A lysine on a helix of the target, a PWI domain-containing protein from Flavobacteriales, reaches into a cluster of acidic and aromatic side chains on the starting nanobody. All structures and binding effects here are a prediction model's presumably sensible estimates, not measurements.

Target: MPSFVRPMFHYTKSVLEKVSFDVQLFKKELKKAIQSLLPYELEELRKWLLQFTTEKPELKPFVALIP

Starting nanobody: EVQLVESGGGVVQPGGSLRLSCAASGFIFRDYDLYWYRQAAGIERELIASIFYDGIQLYVDSVKGRFTISRDNSENTMYLQMNSLRAEDTGLYYCAADQDIPDEPVRTYWGQGTLVTVSS

A model of the two together, with the target as the first chain:
Amino acid sequence: MPSFVRPMFHYTKSVLEKVSFDVQLFKKELKKAIQSLLPYELEELRKWLLQFTTEKPELKPFVALIP
Amino acid sequence: EVQLVESGGGVVQPGGSLRLSCAASGFIFRDYDLYWYRQAAGIERELIASIFYDGIQLYVDSVKGRFTISRDNSENTMYLQMNSLRAEDTGLYYCAADQDIPDEPVRTYWGQGTLVTVSS
């Protein structure tokens, strides 16, 4: 199936990975992503974040910010 | 200048309760997100609870159901109600505050910490 996400979605994942060492930076970038991504991209982001934060207990609660 | 001052730490038996306070000044308290961190000896400081300016509360799994974060904007004070305390909750508890302003660097303010000891 073709991708339904824009290139900005993949950029967003890359940024979140790069700032994952700092909770405040991660929160800031996640909030920016929530305001800039389309609803279907946010669903894909939620799926990815659930996996990405499996072993990151300080970041895992922030997945709940995705509407 | 910004100040965050924690209080309420002490010695408590396992299963006991404590209520921590964080009194804040030097910024518009209602506009800030607030956090509790803890640091056990020899370990890096860890985030345990957050309360955002709009009241959203987030907890790490290890404290969820036992700890409750809250804020009183009229008193410029954040609280942490800690119930069912365990030995692994022993540590220095810090409050922190930040404001997420678009296109500005993150600036985090920290308190000095209050000691919680859970011992039998």

Numbering runs sequentially along each chain, not by an antibody scheme. That lysine, Lys27, shares the site's polar side with Gln24, Lys28 and Lys31, while Val23, Leu25, Pro61, Phe62 and Leu65 offer nonpolar surface. The binder engages the site with its framework and its three variable loops, CDR1 to CDR3. Each trial makes one substitution in the current lead, the best binder so far, beginning with the starting nanobody.

## Trial 1

Problem: What follows from changing glutamine 57 to threonine in CDR2?

Solution: A large predicted loss. Gln57 has no steady contact with the target, yet the variant cannot be placed confidently. The contacts do not explain this.

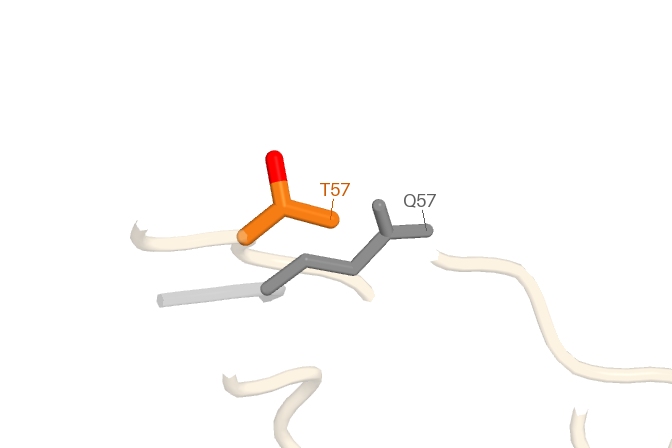
Glutamine 57 to threonine, old side chain gray and new orange, with no target residue (otherwise blue) near enough to draw. Only one of the repeated predictions is pictured each time, with dashes for its possible hydrogen bonds; the text counts only contacts that most of the models share.

## Trial 2

Problem: How does tyrosine 35 to aspartate, in CDR1, fare?

Solution: Predicted binding is greatly reduced. Tyr35 hydrogen-bonds to the target's Lys27, and the variant has no reliable pose. Aspartate complements lysine's charge, but may be too short to replace tyrosine.

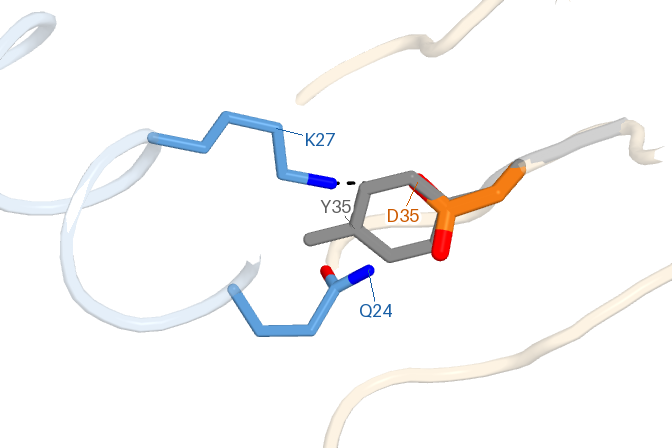
Tyrosine 35 to aspartate, with target Gln24 and Lys27.

## Trial 3

Problem: What does tyrosine 59 to valine do in CDR2?

Solution: It brings a large predicted loss. Tyr59 only grazes the target's Pro61, yet with valine the binder's placement is uncertain. The ring may support the nanobody's own structure.

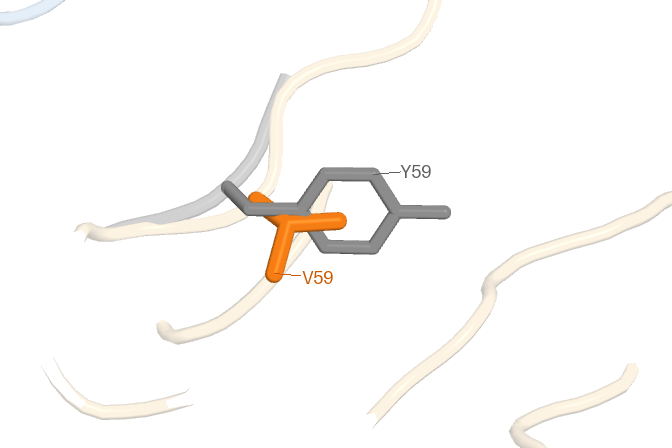
Tyrosine 59 to valine, with no target residue close enough to show.

## Trial 4

Problem: And tyrosine 59 to isoleucine?

Solution: Predicted binding again falls sharply, and no dependable complex emerges. Losing a faint touch on the target's Pro61 hardly explains this; perhaps neither branched side chain can fill the ring's structural role.

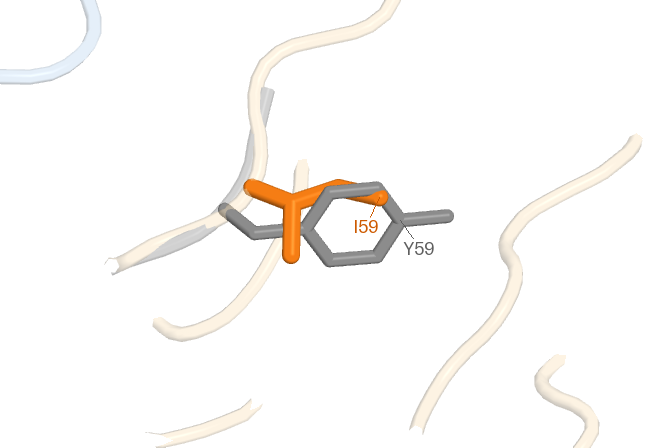
Tyrosine 59 to isoleucine, with no target residue within drawing range.

## Trial 5

Problem: What comes of isoleucine 56 to leucine, also in CDR2?

Solution: Predicted binding is improved, and this variant becomes the current lead. Ile56 rests against the target's Leu65, whereas Leu56 only brushes it. Lighter contact does not explain a gain, though leucine's different branching may suit the loop.

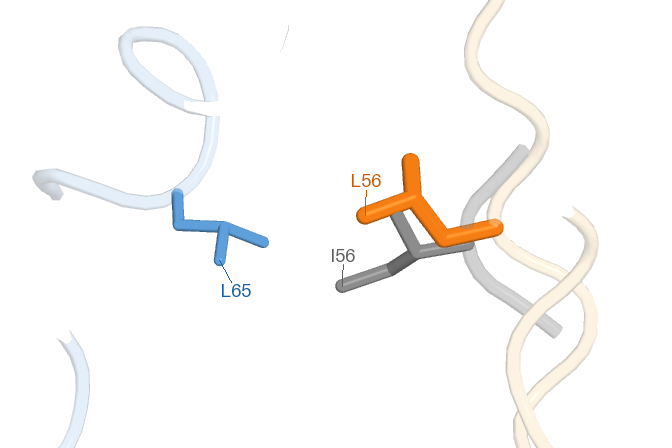
Isoleucine 56 to leucine, with target Leu65.

## Trial 6

Problem: In CDR3, what is the effect of aspartate 100 to glutamate?

Solution: Predicted binding is reduced. Asp100 forms a salt bridge with the target's Lys28. The longer Glu100 lies against Lys28 and Lys31 but moves its bridge to Lys31, suggesting that it matters which lysine receives the charge.

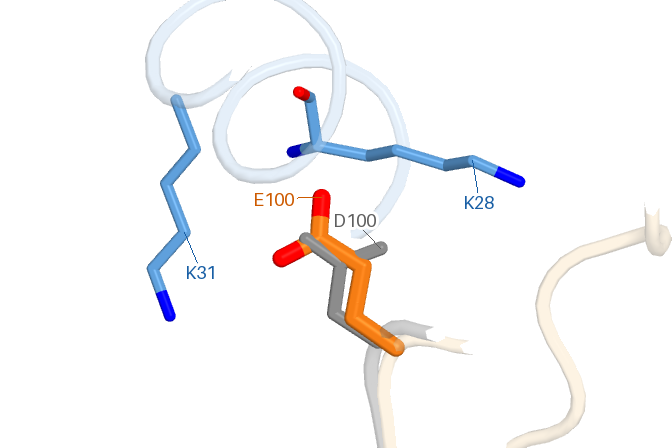
Aspartate 100 to glutamate, with target Lys28 and Lys31.

## Trial 7

Problem: How does the nearby aspartate 98 to glutamate turn out?

Solution: The predicted loss is large. Asp98 sits against the target's Gln24 and forms a salt bridge with Lys27; Glu98 yields no trustworthy pose. Charge is preserved, so the extra length probably misplaces the carboxylate.

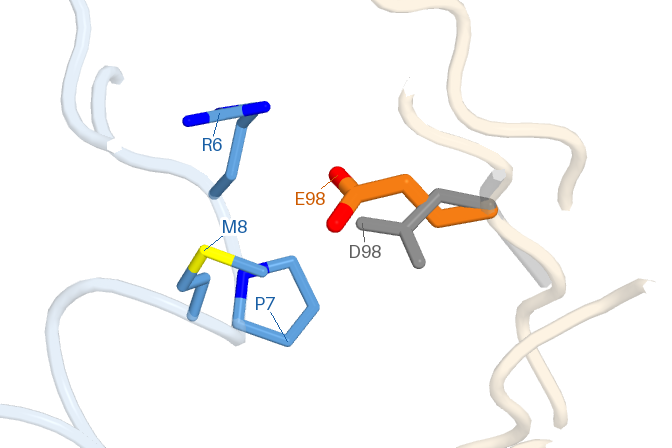
Aspartate 98 to glutamate, with target Arg6, Pro7 and Met8.

## Trial 8

Problem: What happens on changing aspartate 100 to phenylalanine?

Solution: Predicted binding drops steeply, leaving the arrangement uncertain. A bulky, neutral ring cannot make the salt bridge to the target's Lys28, which plausibly contributes.

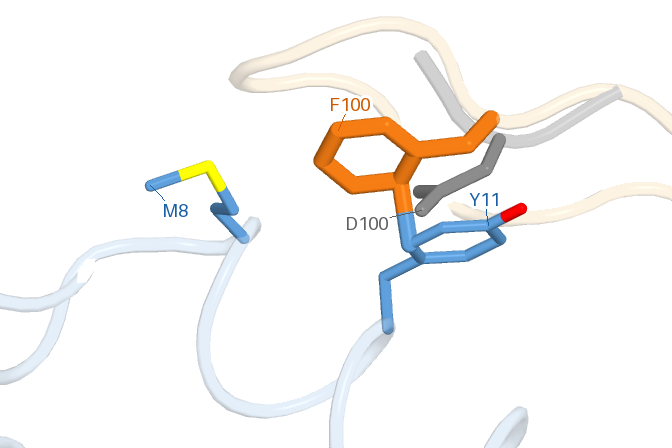
Aspartate 100 to phenylalanine, with target Met8 and Tyr11.

## Trial 9

Problem: Back in CDR2, what does phenylalanine 52 to aspartate do?

Solution: Predicted binding is essentially unchanged, and the current lead keeps Phe52. Its ring lies against the target's Lys27, Lys31, Phe62 and Leu65. Asp52 instead forms salt bridges with Lys27 and Lys31, while the binder's Asp98 loses its bridge to Lys27. The new attractions seem to offset what is surrendered.

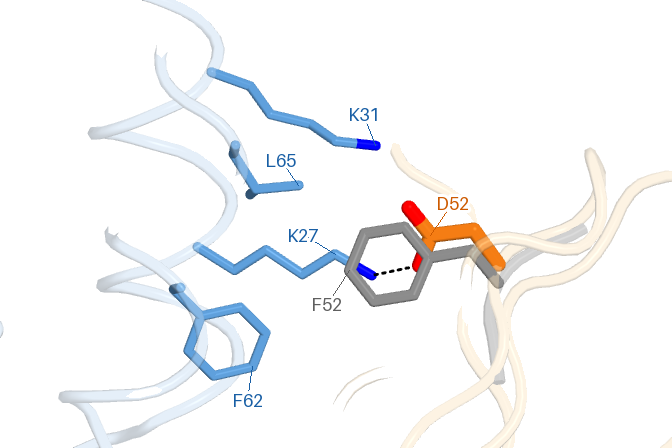
Phenylalanine 52 to aspartate, with target Lys27, Lys31, Phe62 and Leu65.

## Trial 10

Problem: How does aspartate 98 to glutamine compare with the current lead?

Solution: It gives a predicted loss. Gln98 stays against the target's Gln24 and hydrogen-bonds to it and to Lys27, but the salt bridge is gone. A neutral amide appears to be only a partial replacement.

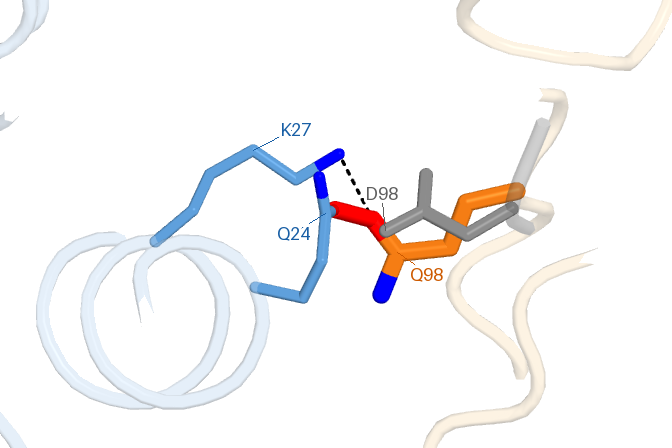
Aspartate 98 to glutamine, with target Gln24 and Lys27.

## Trial 11

Problem: What results from phenylalanine 52 to asparagine?

Solution: Predicted binding is greatly reduced, with no convincing placement. Asparagine presumably offers neither phenylalanine's nonpolar contact with the target's Phe62 and Leu65 nor aspartate's compensating attraction to the lysines.

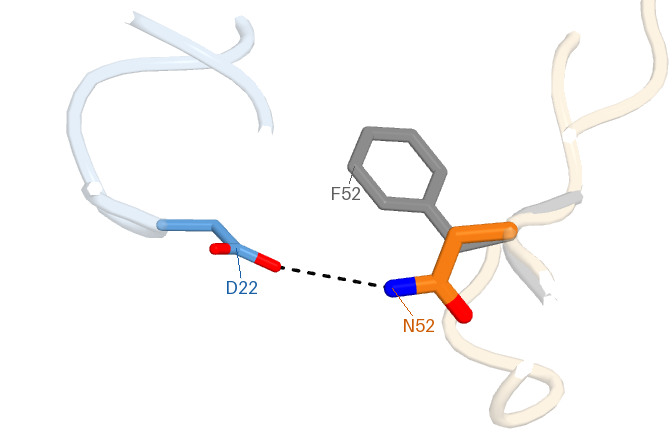
Phenylalanine 52 to asparagine, with target Asp22.

## Trial 12

Problem: And phenylalanine 52 to leucine?

Solution: A predicted gain, so Leu52 joins Leu56 in the current lead. The ring's contacts with the target's Lys27, Lys31, Phe62 and Leu65 shrink to a glancing touch on Leu65. Contacts alone do not account for the gain; a smaller nonpolar side chain may let its neighbours settle more comfortably.

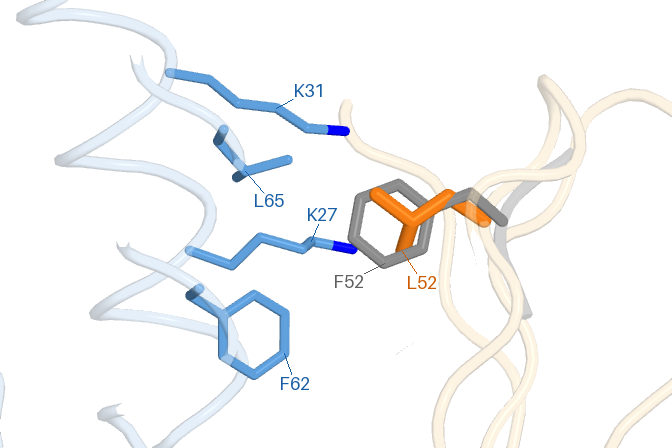
Phenylalanine 52 to leucine, with target Lys27, Lys31, Phe62 and Leu65.

## Trial 13

Problem: What follows from leucine 52 to tryptophan?

Solution: A large predicted loss. Leu52 just reaches the target's Leu65, while the tryptophan variant has no reliable fit. Its double ring may be too bulky here.

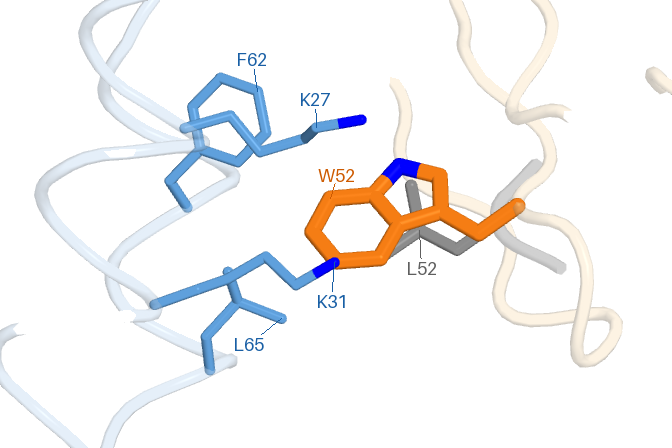
Leucine 52 to tryptophan, with target Lys27, Lys31, Phe62 and Leu65.

## Trial 14

Problem: How does aspartate 100 to threonine fare in CDR3?

Solution: Predicted binding is sharply reduced. Asp100 leans on the target's Lys28 and pairs with its charge, whereas Thr100 leaves the pose in doubt. Small size without the charge is apparently not enough.

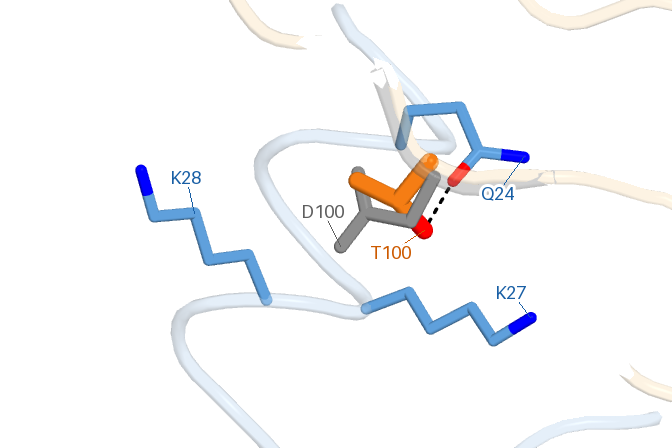
Aspartate 100 to threonine, with target Gln24, Lys27 and Lys28.

## Trial 15

Problem: With Leu52 now in the binder, what does aspartate 98 to glutamate do?

Solution: It again causes a large predicted loss. Asp98 still meets the target's Gln24 and Lys27, and the variant again cannot be positioned confidently. The smaller residue at 52 does not seem to help a longer acid fit.

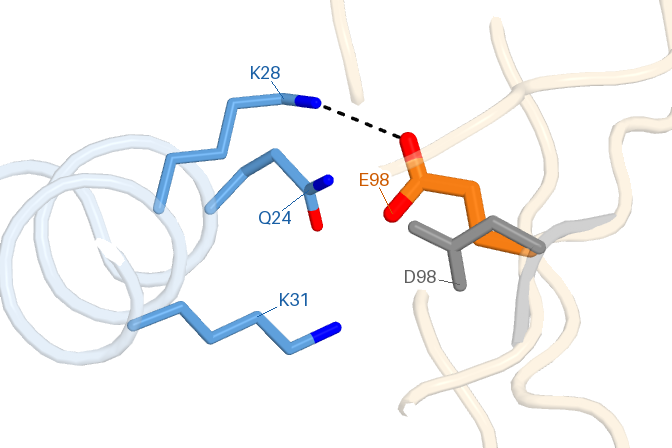
Aspartate 98 to glutamate, with target Gln24, Lys28 and Lys31.

## Trial 16

Problem: What about aspartate 98 to threonine?

Solution: Predicted binding falls far below the current lead's, without a dependable pose. Threonine lacks the charge for a salt bridge to the target's Lys27, and probably the reach for glutamine's hydrogen bonds.

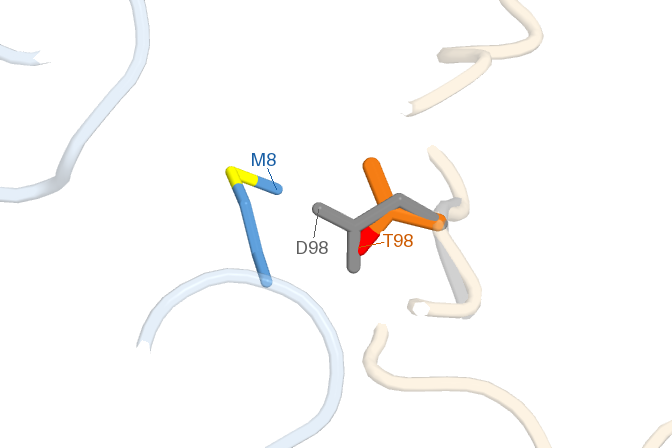
Aspartate 98 to threonine, with target Met8.

## Trial 17

Problem: What is the effect of threonine 108 to valine in CDR3?

Solution: Predicted binding is improved, and the substitution is kept. Thr108 skims the target's Gln24, while Val108 nestles against it. Replacing a hydroxyl with a methyl keeps the shape and probably favors closer packing.

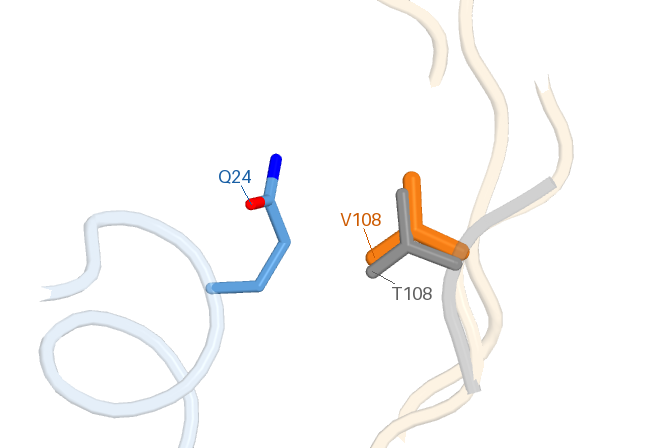
Threonine 108 to valine, with target Gln24.

## What the target wants

The best design combines isoleucine 56 to leucine, phenylalanine 52 to leucine and threonine 108 to valine. Its predicted binding is greatly improved over the start, and its interface is modelled with confidence.

Final nanobody: EVQLVESGGGVVQPGGSLRLSCAASGFIFRDYDLYWYRQAAGIERELIASILYDGLQLYVDSVKGRFTISRDNSENTMYLQMNSLRAEDTGLYYCAADQDIPDEPVRVYWGQGTLVTVSS

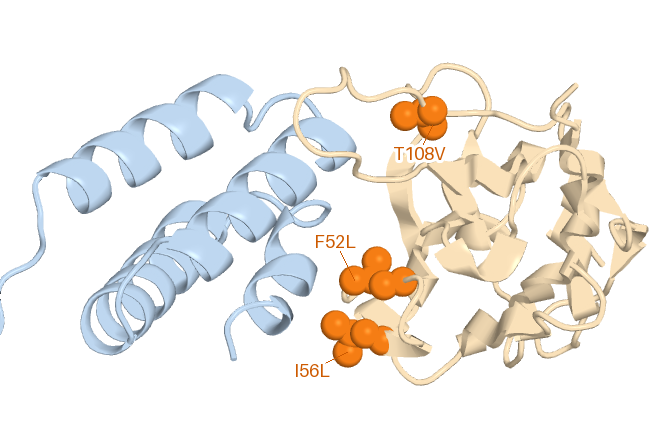
The final complex, target pale blue and binder pale orange, with the substituted side chains as orange spheres.

The predictions favor short acids facing the target's lysines: binder Asp98 with Lys27, and Asp100 with Lys28. Binder Asp33 also pairs with Lys27 and Lys31, and Asp61 with Lys60, though neither is tested. Hydrogen bonds run from binder Tyr35 to Lys27, from Tyr37 to Gln24, and through backbone contacts from Ile101 and Glu104 to Lys28.

Nonpolar side chains complete the modelled interface. Binder Leu47 and Leu58 cover the patch around the target's Phe62, and Val106 and Val108 meet its Gln24. At binder positions 52 and 56, leucine is favored despite little direct contact.

The predictions argue against lengthening or neutralizing the binder's Asp98 and Asp100, placing asparagine or tryptophan at 52, or shortening Tyr35 to aspartate. They also disfavor threonine at 57 and valine or isoleucine at 59, where scant contact with the target does not mean freedom to substitute.